Tuning a nanobody against a helix-turn-helix protein

The target is a helix-turn-helix protein from Alphaproteobacteria: MTPDQVLSIREALDLTQAELASVMGYGKAVRVSELERGARKPSPAAERLLKAYAAGYRPDDWPKVVSKKGADNG

The starting nanobody, numbered sequentially along its chain: EVQLVESGGGLVQAGGSLRLSCVASGISLRHEPLAWYRQPPGNERDWVATIIKEFTFYADSVKGRFTVSRDNAKNTLYLQMNSLEPEDTATYYCWDRRLDIWGQGTLVTVSS

Here is the predicted structure of the unmutated complex.
Amino acid sequence: MTPDQVLSIREALDLTQAELASVMGYGKAVRVSELERGARKPSPAAERLLKAYAAGYRPDDWPKVVSKKGADNG
Amino acid sequence: EVQLVESGGGLVQAGGSLRLSCVASGISLRHEPLAWYRQPPGNERDWVATIIKEFTFYADSVKGRFTVSRDNAKNTLYLQMNSLEPEDTATYYCWDRRLDIWGQGTLVTVSS
Repeated sequence: MTPDQVLSIREALDLTQAELASVMGYGKAVRVSELERGARKPSPAAERLLKAYAAGYRPDDWPKVVSKKGADNG
Repeated sequence: EVQLVESGGGLVQAGGSLRLSCVASGISLRHEPLAWYRQPPGNERDWVATIIKEFTFYADSVKGRFTVSRDNAKNTLYLQMNSLEPEDTATYYCWDRRLDIWGQGTLVTVSS
């Protein structure tokens, strides 16, 4: 899975890097940033989870999709 | 408003091929994160394939047999299904993940 694919999935999910880190089980948003810059390659388990999210799977702790009605880091 | 309409379903013999279409109105599919789901008779909807930009993702059960694609000129999402098996019998739905809208579905029946 390429850095561009990781970025494209996160954008399609409408999540921040911090939000994706949370549902990936990462402790910090920098883990997602590293994947998107290509500084690290996602593990096989991370790839499977990203594909599951792209397929529409949502764990119970998925961030509320308040939609993009002017929502930001605030 | 925004609508998705599937077509191309029908009765097909095992081993055969079929191409499903999902035509959008009220929105351009060009940049939409789109998916195909299927609901076998008496079961829950199962994920089949997703297309996000130029990237495609497939359920293990259909990998190598099904191909999802998008034709921006016709504003249409396709699902090419090859080497069909009776287990592929289901109503197939297209889904726009961003808008959370579904088509009405098209029935595919694969006979032995």

Every structure and outcome here reflects a computational view of the interface, and none is a laboratory measurement.

Would F55L make the binder better? Prediction: probably not; it looks worse. This candidate trades an aromatic ring in CDR2 for a smaller, branched side chain. Neither version settles into a reliable position on the target, so contacts cannot explain the decline. The starting sequence remains the template, the best design so far.

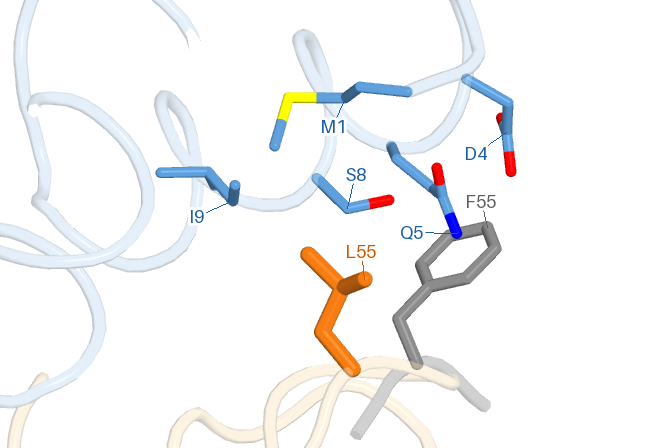
Binder edit F55L near target M1, D4, Q5, S8 and I9, with the old side chain gray, the new one orange and target residues blue. Dashes in these pictures mark polar contacts in a single prediction; the discussion ignores those that don't recur across predictions.

For binding to the target, is the I52V variant an upgrade or a downgrade? Prediction: a downgrade. Valine keeps this CDR2 position hydrophobic but is one carbon smaller. Placement is uncertain before and after, leaving no particular contact to blame, and I52 stays.

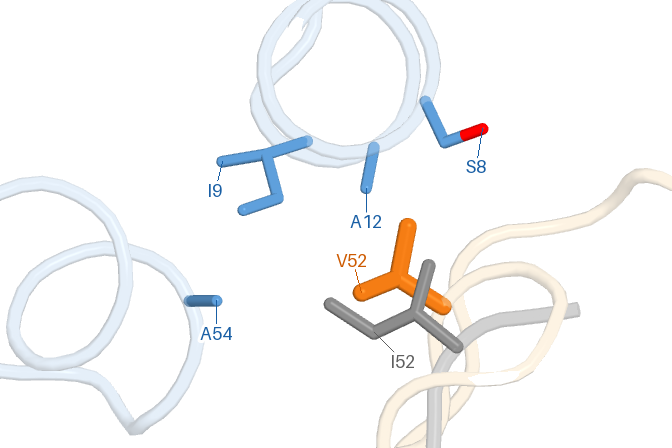
Binder edit I52V beside target S8, I9, A12 and A54.

Does T50W reduce the binder's affinity for the target? Prediction: yes, affinity seems to decrease. A small hydroxyl-bearing residue in CDR2 becomes a bulky ring system. There is still no dependable pose from which to read a cause, and the edit is dropped.

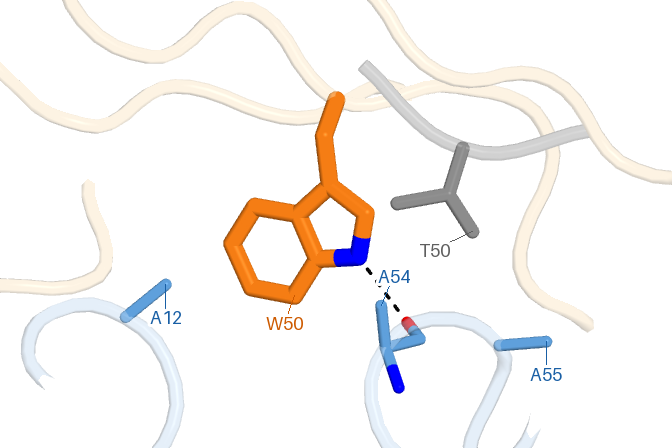
Binder edit T50W near target A12, A54 and A55.

What is the expected effect of R30S/R97I/R98K on binding? Prediction: it should greatly enhance binding. A defined pose emerges where there was none. In CDR3, K98 rests against target D14, a reasonable neighbor for a positive side chain, while I97 grazes target A54 and R58. S30, in CDR1, makes no lasting contact.

Removing two positive charges may help, particularly the one near target R58, but this candidate cannot divide the credit among its edits. It becomes the template, with all three carried forward.

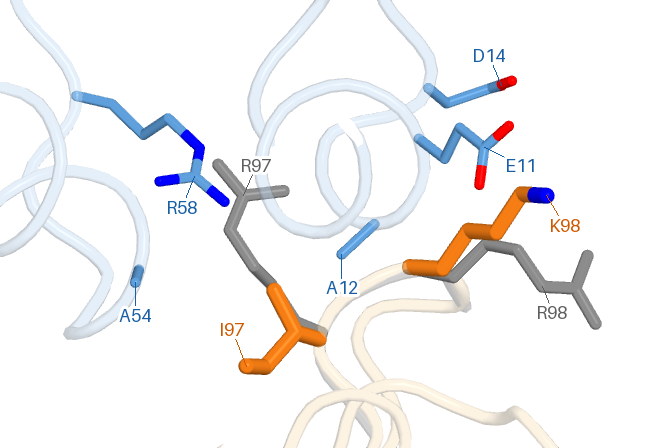
Binder edits R97I and R98K, with the old binder laid onto the new pose, among target E11, A12, D14, A54 and R58.

Does F55Y/F57Y/K98Y make the binder bind the target better? Prediction: no, it binds far worse. In the template's CDR2, F55 lies across target D4, Q5 and S8, and F57 leans on target I9. The candidate adds a hydroxyl to each ring and replaces the lysine beside target D14 with a large neutral aromatic. The pose becomes uncertain. This result alone cannot say which edit is responsible, and the template stands.

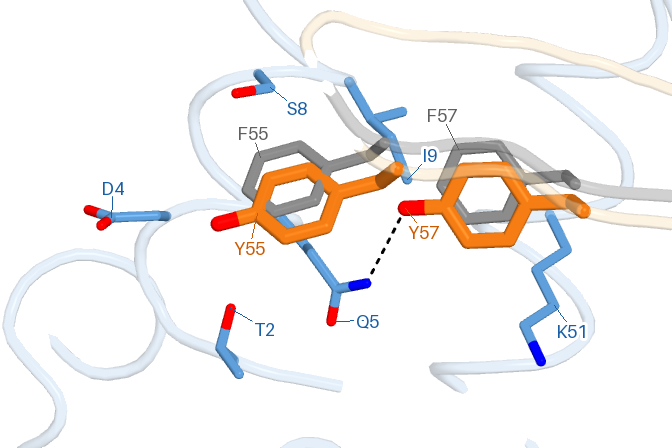
Binder edits F57Y and F55Y with target T2, D4, Q5, S8, I9 and K51.

Would T50I/I52Y/I97P be considered an affinity-maturing change? Prediction: no, it erodes affinity sharply. Binder T50 hydrogen bonds to the backbone of target A54, and I52 nestles against target S8, I9 and A12. Isoleucine at 50 has no hydroxyl, tyrosine at 52 needs more room, and proline at the lightly contacting position 97 constrains CDR3. Any of these could explain why the binder loses its clear placement. None is kept.

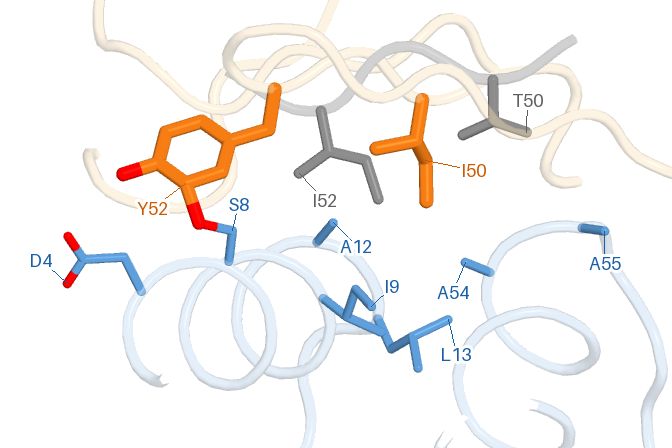
Binder edits I52Y and T50I with target D4, S8, I9, A12, L13, A54 and A55.

Would I52R make the binder better? Prediction: probably not; it looks much worse. This single edit is enough to unsettle the pose. The patch formed by target S8, I9 and A12 is uncharged and largely hydrophobic, so it plausibly suits a compact isoleucine far better than a long, charged arginine. The template keeps I52.

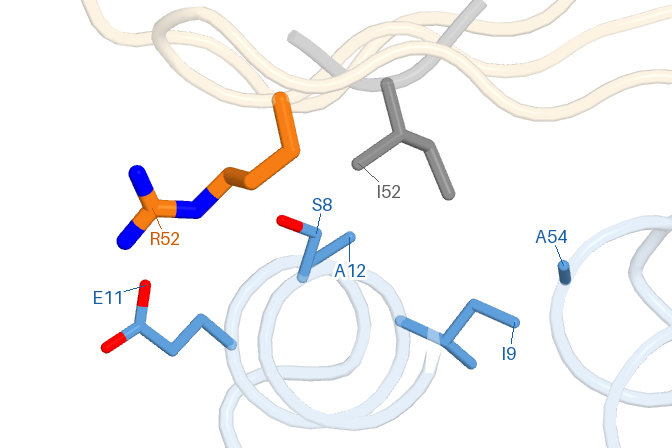
Binder edit I52R among target S8, I9, E11, A12 and A54.

Is the I97T variant an upgrade or a downgrade for binding? Prediction: a downgrade. The pose survives, but the faint contact that I97 makes with target A54 and R58 gives way to an equally faint one between T97 and target A12. Such light contacts explain little, though the position may prefer a larger, nonpolar side chain. I97 is retained.

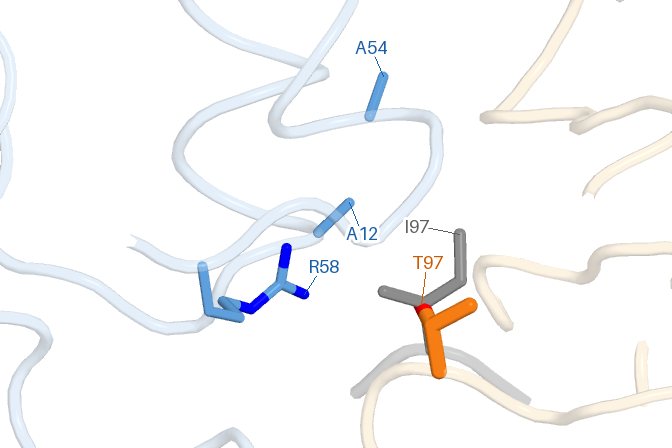
Binder edit I97T near target A12, A54 and R58.

Does P33Y/K53A/F55L reduce the binder's affinity for the target? Prediction: yes, affinity seems to fall steeply. In the template, P33 of CDR1 sits against target A12, and K53 of CDR2 forms a salt bridge with target E11. The candidate puts bulk at the first site, removes the charge at the second, and takes away the ring covering target D4, Q5 and S8. No reliable pose remains, the causes cannot be separated, and the edits are discarded.

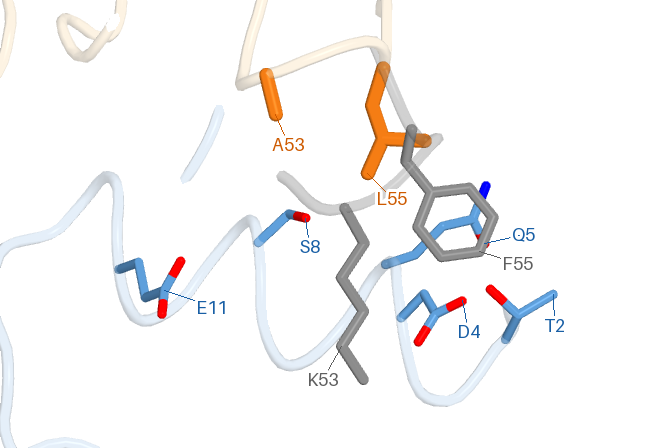
Binder edits F55L and K53A with target T2, D4, Q5, S8 and E11.

What effect on binding should we expect from P33M/T50Q/F57L? Prediction: it should greatly diminish binding. Two compact binder residues, P33 against target A12 and T50 bonded to the target A54 backbone, become longer and more flexible, while position 57 loses the ring that meets target I9. Placement becomes uncertain. A poorer fit at any of these sites could be the reason, and the template is unchanged.

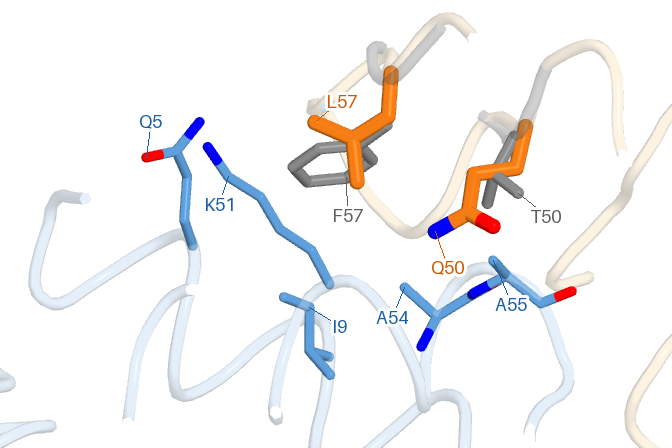
Binder edits F57L and T50Q, laid onto the template's pose, with target Q5, I9, K51, A54 and A55.

Does F57H improve binding to the target? Prediction: no, it binds much worse. Histidine is still a flat ring, but a smaller and more polar one, and with it the pose is no longer well defined. The contact with target I9 suggests that this position needs a broader hydrophobic face than histidine offers. The edit is set aside.

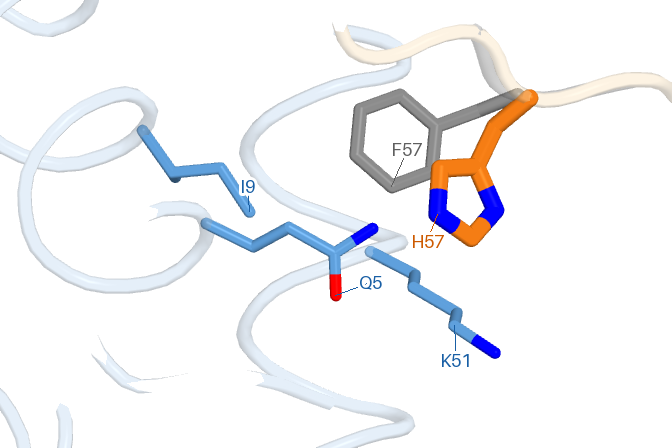
Binder edit F57H, laid onto the template's pose, beside target Q5, I9 and K51.

Would K98R count as an affinity-maturing change? Prediction: no, it erodes affinity. K98 lies against target D14, whereas R98 finds no consistent partner. The charge is the same, so lysine's slimmer tip probably fits this spot better. Because the edit restores the starting residue, it also suggests that R98K supplies part of the earlier gain. K98 stays.

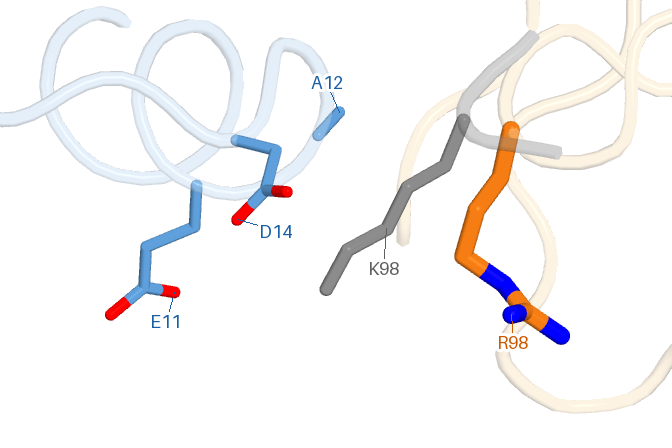
Binder edit K98R near target E11, A12 and D14.

Would S30E make the binder better? Prediction: probably not; it looks about the same. Neither serine nor glutamate at this CDR1 position keeps in contact with the target, which presumably leaves the added charge with little to act on. The template keeps S30.

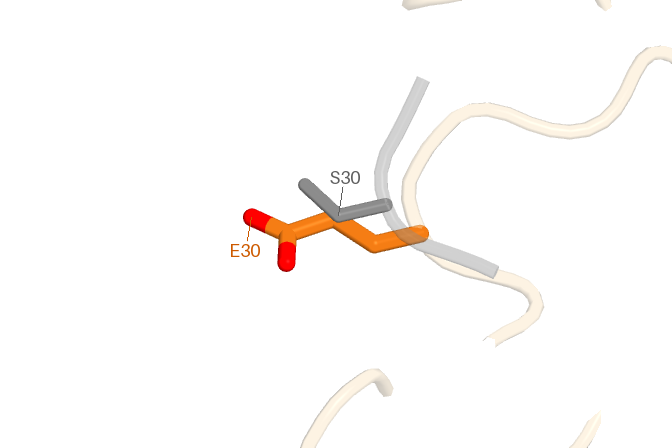
Binder edit S30E, with no target residue close enough to be drawn.

For binding, is F55Y alone an upgrade or a downgrade? Prediction: an upgrade. Tyrosine preserves the ring's contacts with target D4, Q5 and S8 and adds a hydrogen bond to D4. This polar stretch of helix seems to suit a ring carrying a hydroxyl. Nearby, binder K53 gains a hydrogen bond to target S8, although binder E54 comes close to the like charge of D4. The candidate becomes the template.

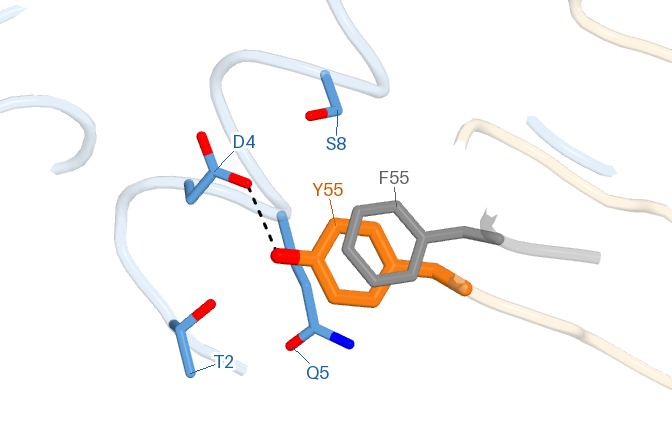
Binder edit F55Y beside target T2, D4, Q5 and S8.

Does F57Y reduce the binder's affinity for the target? Prediction: no, affinity seems to increase. In the current template F57 contacts target I9 and K51. Y57 keeps the K51 contact, gives up I9 and hydrogen bonds to target Q5, while binder K53 loses its hydrogen bond to S8. Unlike histidine, tyrosine keeps the full six-membered ring while adding a polar tip, which may explain the net gain.

This is the new template. It differs from the unsuccessful F55Y/F57Y/K98Y candidate only at position 98, which traces that predicted collapse to K98Y. One harmful edit can hide two helpful ones.

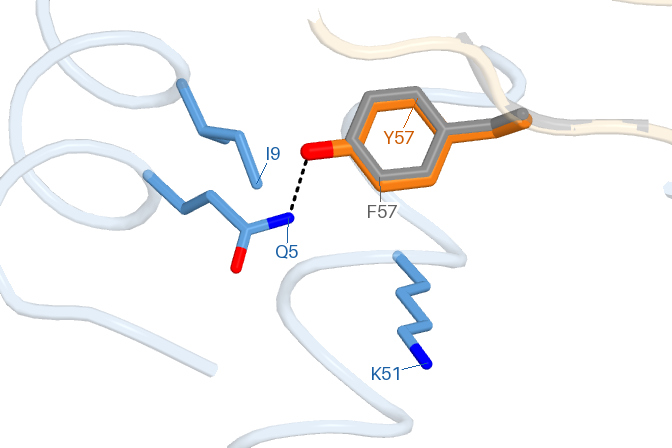
Binder edit F57Y, with the old binder laid onto the new pose, beside target Q5, I9 and K51.

What is the expected effect of Y57R on binding? Prediction: it should diminish binding severely. Y57 bonds to target Q5 and lies against target K51, but with arginine the binder has no convincing placement. Arginine can donate hydrogen bonds, yet it lacks the aromatic ring and would bring a positive charge next to K51, both plausible costs. Y57 remains.

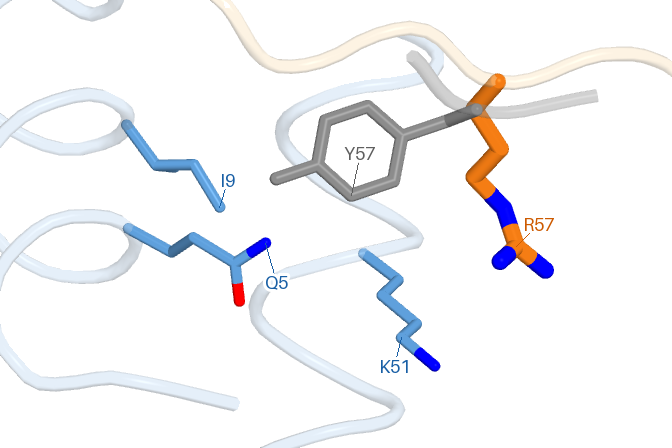
Binder edit Y57R with target Q5, I9 and K51.

Does H31G make the binder bind the target better? Prediction: no, binding stays about the same. This CDR1 position has no persistent target contact with either residue. Elsewhere, binder framework residue R45 gains a hydrogen bond to the backbone of target K69 and a contact with target G70, without a clear benefit. The edit is not adopted.

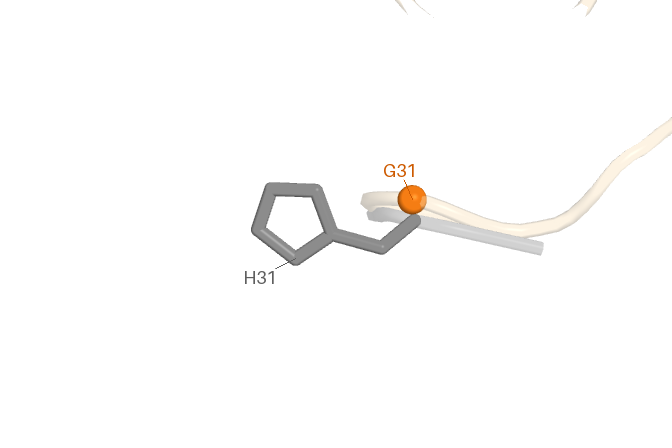
Binder edit H31G, with no target residue near enough to be shown.

The best design overall is R30S/F55Y/F57Y/R97I/R98K, predicted to be far better than the start, with a moderately confident interface: EVQLVESGGGLVQAGGSLRLSCVASGISLSHEPLAWYRQPPGNERDWVATIIKEYTYYADSVKGRFTVSRDNAKNTLYLQMNSLEPEDTATYYCWDIKLDIWGQGTLVTVSS

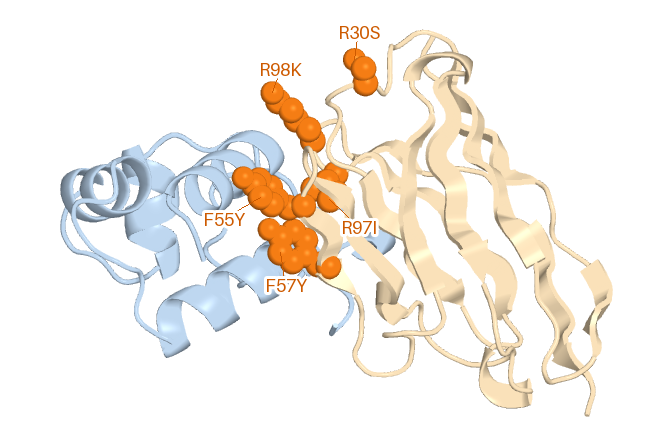
The whole final complex, with the target pale blue, the binder pale orange and side chains that differ from the start as orange spheres.

What does this target want from a binder? The predictions favor an interface built around CDR2. Tyrosines at 55 and 57 supply both rings and hydrogen bonds, to target D4 and Q5 respectively. Isoleucine at 52 covers target S8, I9 and A12. T50 bonds to the target A54 backbone, K53 now forms its salt bridge with target D4, and P33 meets target A12, although the evidence for these three rests mostly on combined edits.

In CDR3, the predictions favor lysine at 98 beside target D14 and isoleucine over threonine at 97, with W95 resting on target G56. Framework Y37 hydrogen bonds to the backbone of target A55, and W47 lies against that same residue. Binder positions 30 and 31 seem tolerant of the edits tried.

The modelled results argue against arginine at 52, 57 or 98, histidine at 57, tyrosine at 98, and probably added bulk at 33 or 50. Two like-charge pairs remain as untested liabilities: binder E54 near target D4, and binder R45 near target K69.